Side-chain changes in a nanobody against a Chitinophaga carrier domain

The target is a carrier domain-containing protein from Chitinophaga, and the sequence used may be a single domain of it. The binder is a 124-residue nanobody (VHH). All structures and outcomes here are computed predictions, with no measured affinity behind them.

Target sequence: MIDTQKFLQEFKEQYVDGEATGMTMDSEFKKFPSWDSLTAISLLAEIKYRYNVDIEEDELNGCSRVADVYHLIEKKIAHA

Starting nanobody: EVQLVESGGGLVQPGGSLRLSCAASGRTSSVHFKGWYRQAPGKGRELVAGIIVKYGIAGYADSVKGRFTISRDNAKNTLYLQMNSLRPEDTAVYYCAFVKFVWVGGRRYRDFYWGQGTLVTVSS

In silico complex, binder last:
């Protein structure tokens, strides 16, 4: 079971400081200005490091809200 | 302050392999990200592969996953890209990039350092 507050903070840290201050679990994370390929790779590296979960680009492309990524991680942990 | 020089580009047949090198010099101790971008004729520059230095974890664009491998030799201050199973669509100028964080007005920004590029042509 992943702590949602810790997960949200880790997610926000991938962005330029201050940009993601208002981000919540319901935010559309790809609409923030500093979202790009580097942000995506950095996020996936963080997820791999903390949860030992590999997320493919197609899977991430299927997510729109921060909560979608959270649930995808939980799903992958359950199948490990 | 960071200087990057790529090498290893050339002409290769489809299915072939090339290894790119990026020799780095200058102040590299605070680099957060080391990676390879490419730019095909008439297209924008796209990220191919990168290492998040904090974790030593590599990431890849889906189009190259399983075929390309990024690696580094910290003693030589050199970044590598091993490109296998090359396809015509891999034809591009490949650029080495190092990224540092820069603080302006209490906000953190990315500061990109680029090499000059090395041309890879995949053609029969």
């Amino acid at each position: 079971m992943i702590d949602t507050q810790k997960f949200l903070q880790e997610f926000k840290e991938q962005y330029v400081d201050g940009e993601a201050t208002g981000m919540t679990m319901d935010s559309e994370f790809k609409k923030f200005p500093s979202w790009d390929s580097l942000t995506a790779i950095s996020l996936l590296a963080e997820i791999k490091y903390r949860y030992n979960v590999d997320i493919e680009e197609d899977e991430l492309n299927g997510c729109s809200r921060v909560a979608d990524v959270y649930h995808l991680i939980e799903k992958k942990i359950a199948h490990a | 302050e960071v200087q990057l020089v790529e090498s290893g580009g050339g002409l290769v047949q489809p299915g072939g392999s090339l290894r790119l090198s990026c020799a780095a010099s200058g102040r590299t101790s605070s680099v957060h990200f080391k990676g390879w971008y490419r730019q095909a004729p008439g297209k924008g520059r796209e990220l191919v592969a990168g290492i998040i230095v904090k974790y030593g974890i590599a990431g890849y664009a889906d189009s190259v996953k399983g075929r390309f491998t990024i690696s580094r030799d910290n003693a030589k201050n050199t970044l590598y890209l091993q490109m296998n199973s090359l396809r015509p669509e891999d034809t591009a100028v490949y650029y080495c990039a190092f990224v540092k964080f820069v603080w302006v007005g209490g906000r953190r920004y990315r500061d990109f350092y680029w090499g000059q590029g090395t041309l890879v042509t995949v053609s029969s």

Residues are numbered sequentially along each chain, not by an antibody scheme. The target's site centres on a helical stretch carrying S37, L38, T39, I41, S42, A45, E46, K48 and Y49. Around it lie the acidic D36, a segment from E13 to G18, and an acidic run from E56 to D58.

In the starting model, the binder's F33 (CDR1) and F112 (CDR3) rest on the target's L38, and framework L47 rests on S37 and I41. The CDR2 residues I52, Y55 and I57 cover the helix from I41 to Y49, while R108 and R110 of CDR3 make polar contacts. Framework K65 forms a salt bridge with the target's E56. Framework D62 hydrogen-bonds to the backbone of E57, though it sits near like charges.

Every change is in the binder. Each trial is compared with the parent, meaning the best design up to that point.

Trial 1 makes R108K in CDR3, which is predicted to be strongly beneficial. The arginine hydrogen-bonds to the target's backbone at E13 and Y15 and lies against D17. The lysine keeps the E13 bond, gives up the Y15 bond, packs against V16 and forms a main-chain hydrogen bond with D17. Both residues are positive, so the gain probably comes from fit: the slimmer lysine may let the two backbones meet. This variant becomes the parent.

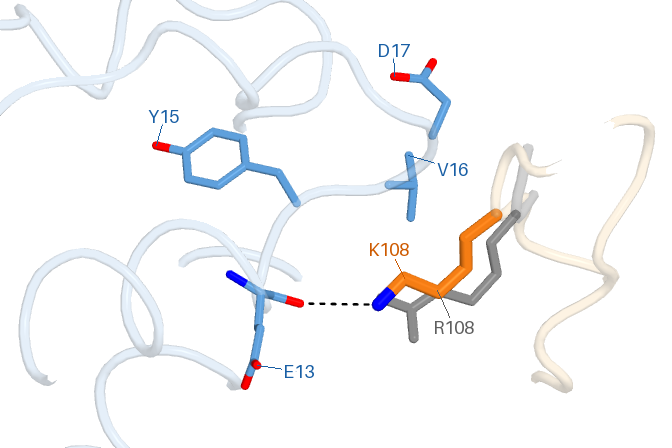
R108K near the target's E13, Y15, V16 and D17, with the old side chain in gray, the new one in orange and target residues in blue. The close-ups each come from a single predicted structure, whose polar contacts are dashed; some don't hold up in repeat predictions, and the text doesn't count them.

Trial 2 combines Y55K+I57W in CDR2 with R110L+F112Y in CDR3, and the result is expected to be a much weaker binder. In the parent, Y55 and I57 cover the target's A45 to Y49, R110 pairs with D36, and F112 grazes L38. The variant has no reliable pose, so its contacts cannot be read. Losing the salt bridge or crowding the helix with tryptophan could each matter, but no single change can be blamed.

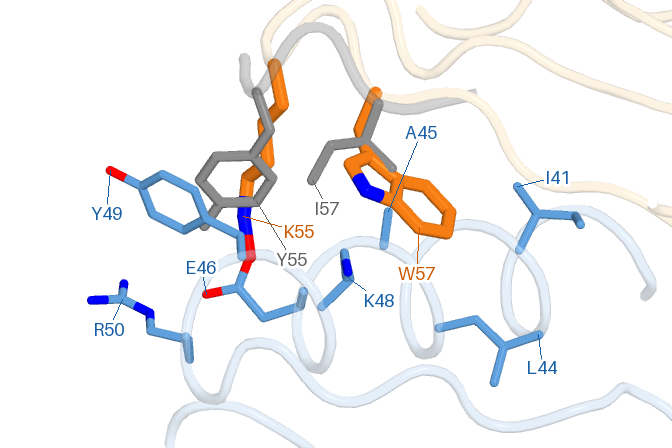
I57W and Y55K beside the target's A45, E46, K48 and Y49.

Trial 3 tests R110N alone, and it is predicted to be strongly deleterious. The binder's arginine lies across the target's V16 and L38, forms a salt bridge with D36 and hydrogen-bonds to T39. Asparagine is short and uncharged, makes neither polar contact, and only brushes the two nonpolar residues. The position seems to need both reach and positive charge, and the parent keeps R110.

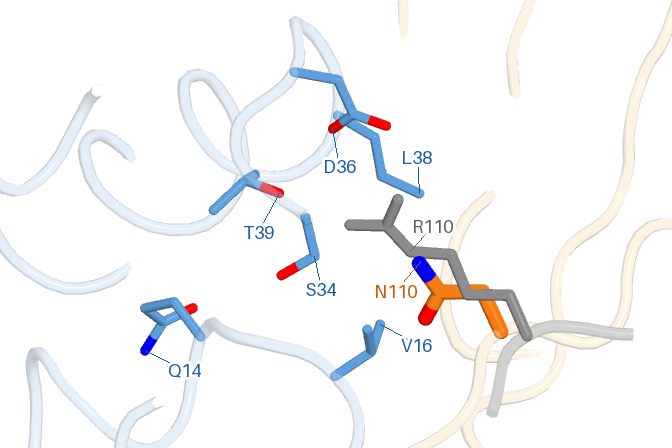
R110N with the target's V16, D36, L38 and T39.

Trial 4 introduces Y109H in CDR3, giving what is expected to be a stronger binder. The tyrosine simply packs against the target's D17. Histidine keeps that contact and adds a hydrogen bond to the same residue. A small ring with a nitrogen donor suits an aspartate neighbour, which may account for the gain. H109 joins K108 in the parent.

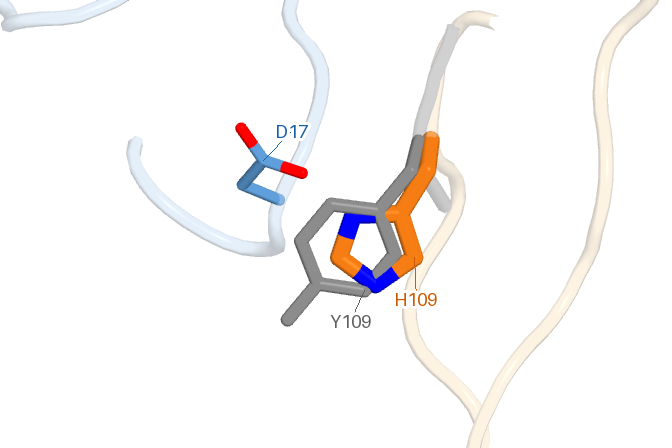
Y109H next to the target's D17.

In trial 5, F112L is predicted to be deleterious. The phenylalanine has only a light contact with the target's L38, and leucine holds no lasting contact with the target. The binder's L47 also loses its packing against L38. Even a loosely placed ring may therefore help to close the nonpolar surface around that leucine. The change is dropped.

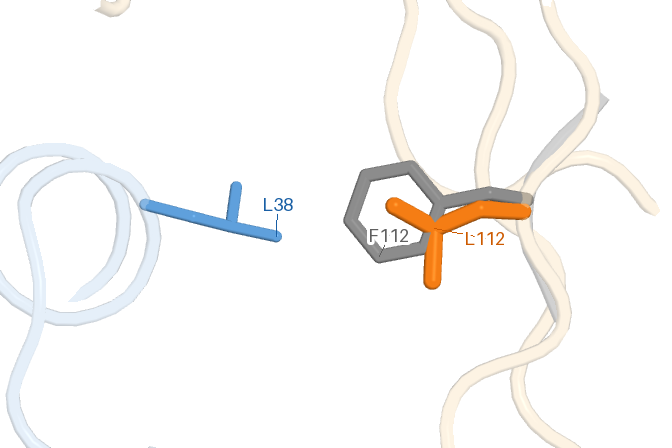
F112L and the target's L38.

Trial 6 brings together S30D in CDR1 and F101L+R107I+F112Y in CDR3, a set predicted to be beneficial. Position 30 stays clear of the target with either residue. L101 gives up the faint contact that F101 has with the target's V16, and I107 lies against D17 as the arginine does. Y112 packs properly on L38, where phenylalanine only grazes it. The binder's V99 also gains contact with L38, while L47 loses it. Better coverage of L38 is a plausible explanation, but the credit cannot be divided among the changes. All four pass into the parent.

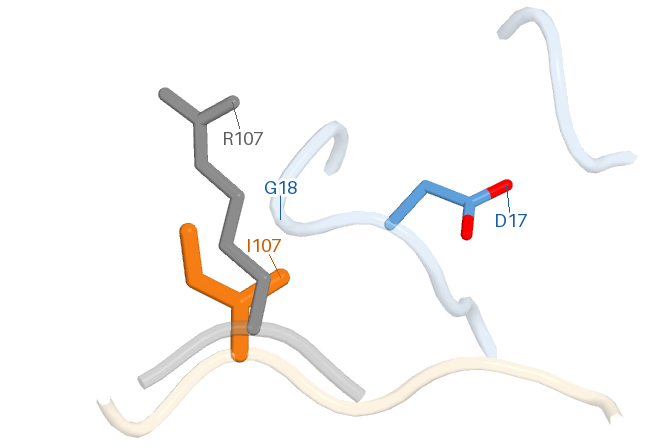
R107I alongside the target's D17 and G18.

Trial 7 makes F33Q in CDR1, and the variant is expected to be a far weaker binder. Phenylalanine presses on the target's L38, which the polar, flexible glutamine hardly reaches. The whole pose moves. The binder's L47 leaves S37 and I41 for L38, I52 trades I41 for L38, and I57 picks up I41. This suggests that the ring helps set the nanobody's position along the helix. F33 stays.

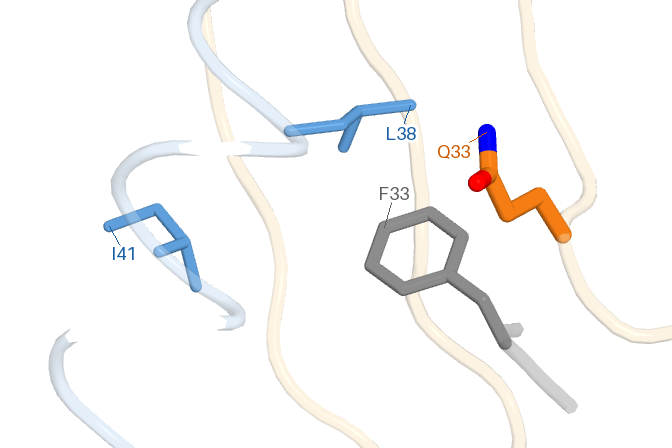
F33Q with the target's L38 and I41.

Trial 8 applies H109Y, restoring the starting residue, and is predicted to be neutral. Tyrosine still packs against the target's D17 but lacks the histidine's hydrogen bond. That bond accompanies a gain in trial 4, yet removing it costs little in this parent, so its value is uncertain and may depend on neighbours such as position 107. The parent retains H109.

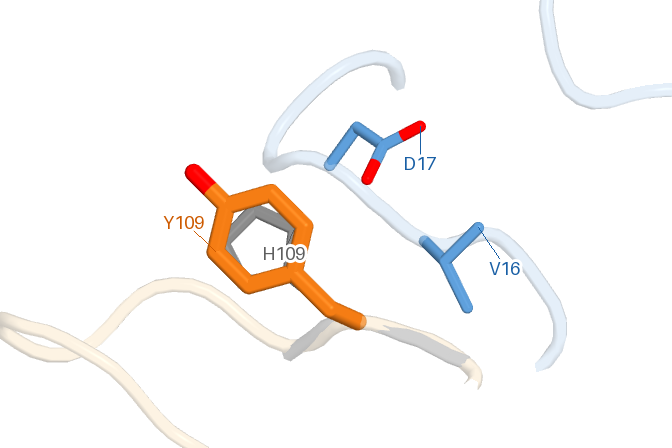
H109Y near the target's V16 and D17.

Trial 9 makes Y55L in CDR2, and this too is predicted to be neutral. The tyrosine packs against the target's A45, E46 and Y49 and hydrogen-bonds to E46. Leucine loses its hold on E46 altogether but still covers A45 and Y49. Nonpolar packing on the helix appears to be enough here, without the hydrogen bond. Y55 remains in the parent.

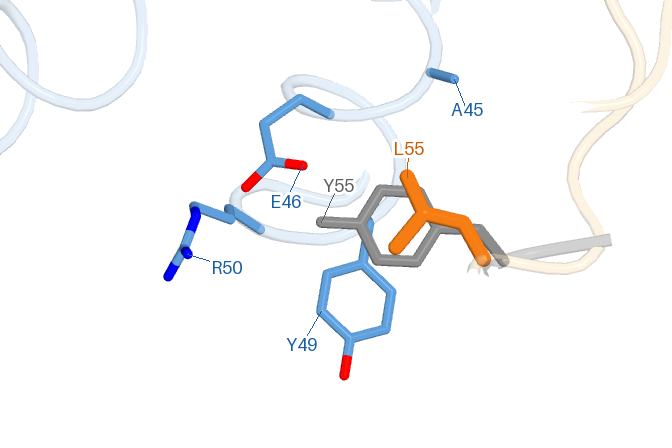
Y55L against the target's A45, E46 and Y49.

In trial 10, G50R in CDR2 is predicted to be strongly deleterious. The glycine sits just within reach of the target's I41, and with arginine no dependable pose is found. A long, charged side chain probably has no room there and would face nonpolar surface. The glycine is kept.

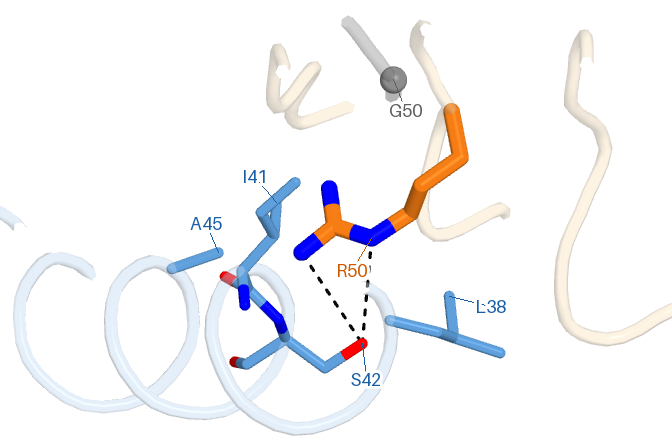
G50R with the target's L38, I41, S42 and A45.

Trial 11 combines G50D+I57V in CDR2 with V99R+I107H in CDR3, giving what is expected to be a much weaker binder. In the parent, G50 is close to the target's I41, I57 covers A45, K48 and Y49, V99 touches L38, and I107 touches D17. The variant's placement is too uncertain to give contacts. Two of the changes put charges beside nonpolar target residues, a likely cost that fits trial 10, although neither is isolated here. None is carried forward.

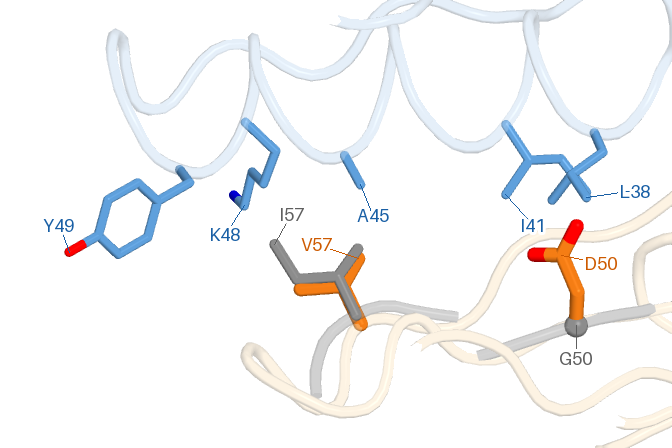
G50D and I57V, with the variant laid onto the parent's pose, near the target's I41, A45, K48 and Y49.

Trial 12 makes W103T in CDR3, which is predicted to be neutral. Neither the tryptophan nor the threonine keeps contact with the target. The large ring seems to contribute little to this interface, despite belonging to a binding loop. The parent is unchanged.

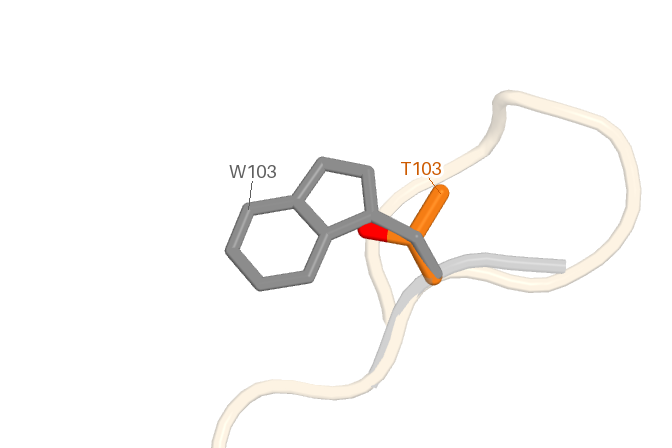
W103T, with no target residue close enough to be drawn.

Trial 13 tries F33H, and it is predicted to be strongly deleterious. Histidine packs against the target's L38 just as phenylalanine does, so the contacts alone do not explain the loss. Taken with F33Q, the result suggests that this position needs a large, nonpolar face, which a smaller, polar ring does not supply. F33 is again retained.

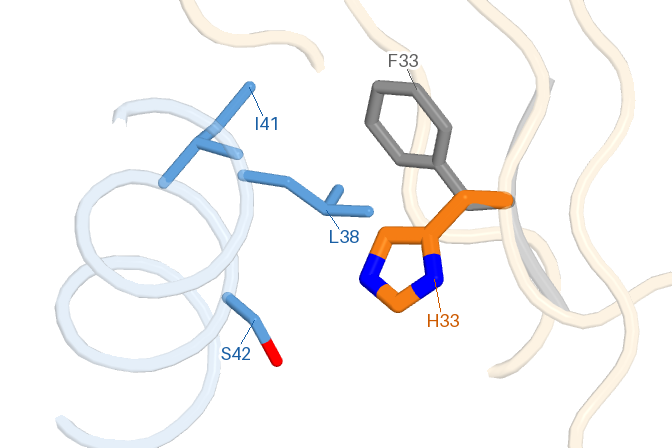
F33H beside the target's L38, I41 and S42.

Trial 14 makes I52W in CDR2, and the variant is expected to be a far weaker binder. Isoleucine fits against the target's I41, S42 and A45. Tryptophan keeps S42 and A45 but touches L38 in place of I41. The broad, rigid ring probably cannot follow the helix surface as the compact, branched side chain does. The parent keeps I52.

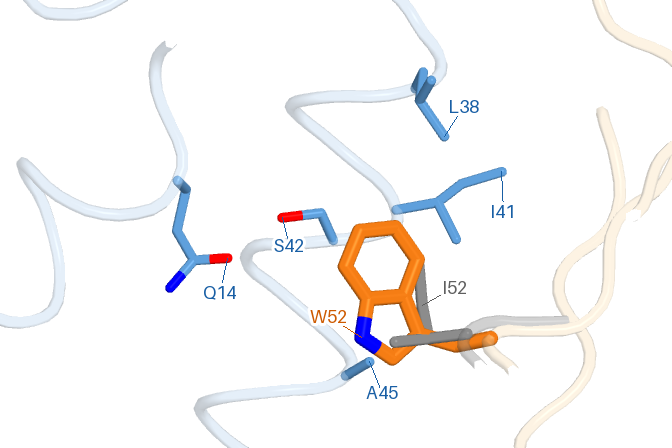
I52W with the target's L38, I41, S42 and A45.

In trial 15, Y55Q is predicted to be deleterious. Glutamine preserves the hydrogen bond to the target's E46 and the contact with Y49, but no longer packs on A45 or E46. This complements trial 9, where leucine drops the bond and keeps A45 at no clear cost. Together they suggest that nonpolar coverage matters more at position 55 than the hydrogen bond. The change is not kept.

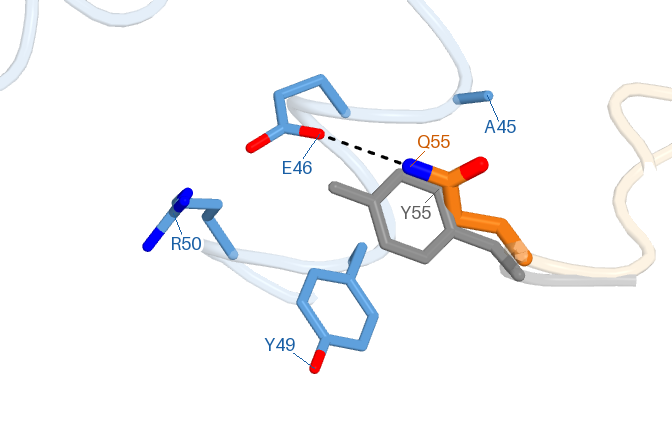
Y55Q near the target's A45, E46 and Y49.

Trial 16 combines I52G+Y55F in CDR2 with H109T+R110L in CDR3, a set predicted to be strongly deleterious. The model cannot place this variant with confidence. Glycine removes the side chain that covers the target's I41, S42 and A45, phenylalanine lacks the hydroxyl for E46, and threonine replaces the ring against D17. Leucine cannot reproduce R110's bonds to D36 and T39. Earlier single changes make positions 52 and 110 the likeliest causes, though this trial cannot separate them. The parent stands.

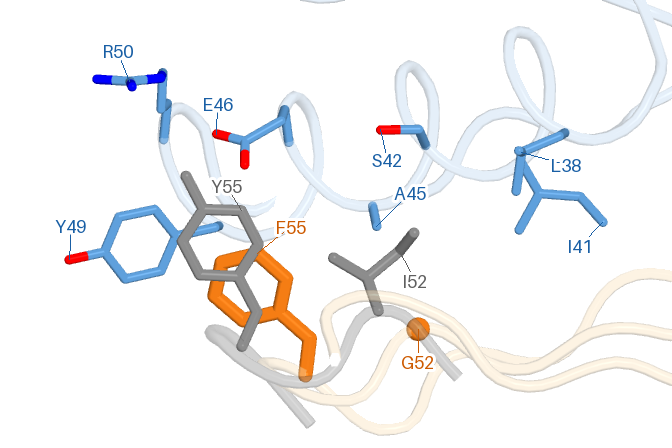
Y55F and I52G along the target's I41, S42, A45, E46 and Y49.

Trial 17 makes S29F in CDR1, which is predicted to be neutral. Neither residue has a persistent contact with the target, so the added ring finds nothing there to pack against. The serine stays.

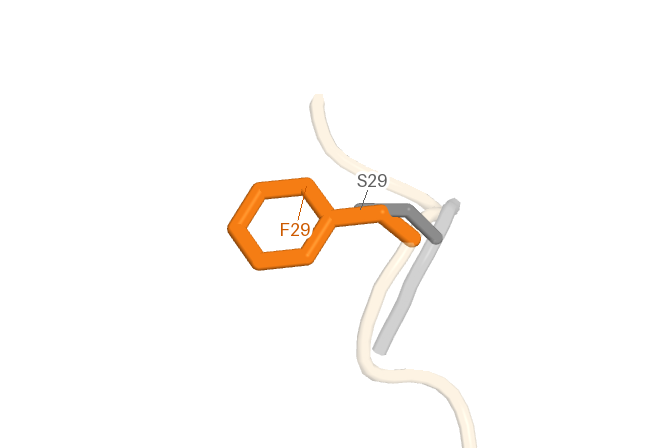
S29F, with no target residue near enough to be shown.

Trial 18 makes G59I in CDR2, and the variant is expected to be a weaker binder. Glycine only skims the target's I41, whereas isoleucine packs against I41, L44 and A45. The binder's D62 also registers a hydrogen bond to the backbone of E57, but Y55 loses its contact with A45. The added bulk may disturb how CDR2 lies on the helix, although the contacts do not fully explain the result. G59 is retained.

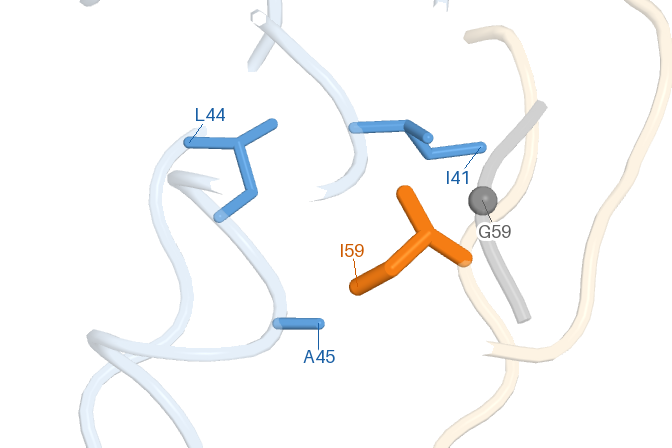
G59I with the target's I41, L44 and A45.

The best design overall is the parent established in trial 6, carrying S30D+F101L+R107I+R108K+Y109H+F112Y. It is expected to be a much stronger binder than the starting nanobody, and its interface is modelled with confidence.

Final nanobody: EVQLVESGGGLVQPGGSLRLSCAASGRTSDVHFKGWYRQAPGKGRELVAGIIVKYGIAGYADSVKGRFTISRDNAKNTLYLQMNSLRPEDTAVYYCAFVKLVWVGGIKHRDYYWGQGTLVTVSS

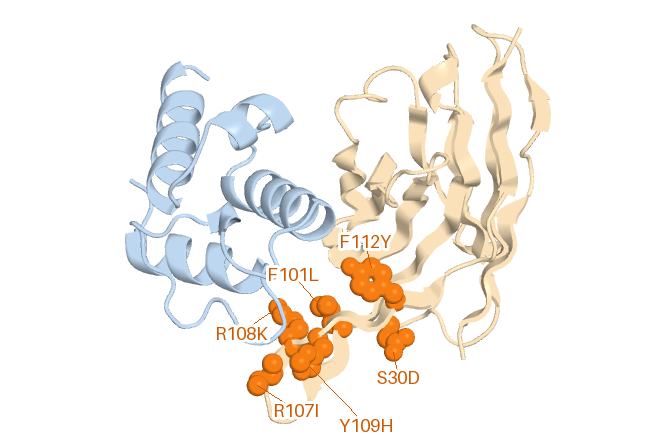
The whole final complex, with the target in pale blue, the binder in pale orange and the side chains that differ from the start as orange spheres.

Against this target, the predictions favor a close, nonpolar fit along the helix from L38 to Y49. The target's L38 is best covered by phenylalanine at binder position 33, supported by V99 and an aromatic ring at 112. Further along, they favor isoleucine at 52 and a side chain at 55 that packs on both A45 and Y49, either tyrosine or leucine. I57 also covers this stretch, but it is never changed alone. Framework L47, D62 and K65 make contacts that remain untested.

Beside the helix, the predictions favor arginine at 110 to reach the target's D36 and T39, and lysine at 108 to meet the backbone at E13 and D17. Histidine at 109 offers a hydrogen bond to D17, though tyrosine does about as well in the final design. Positions 29 and 103 lie away from the target and tolerate the changes tried.

The predictions argue against polar replacements at 33, glutamine at 55, tryptophan at 52, and a short, neutral residue at 110. They also favor keeping glycine at 50 and 59, where charge or added bulk near the target's I41 fares worse, even when it brings new contacts.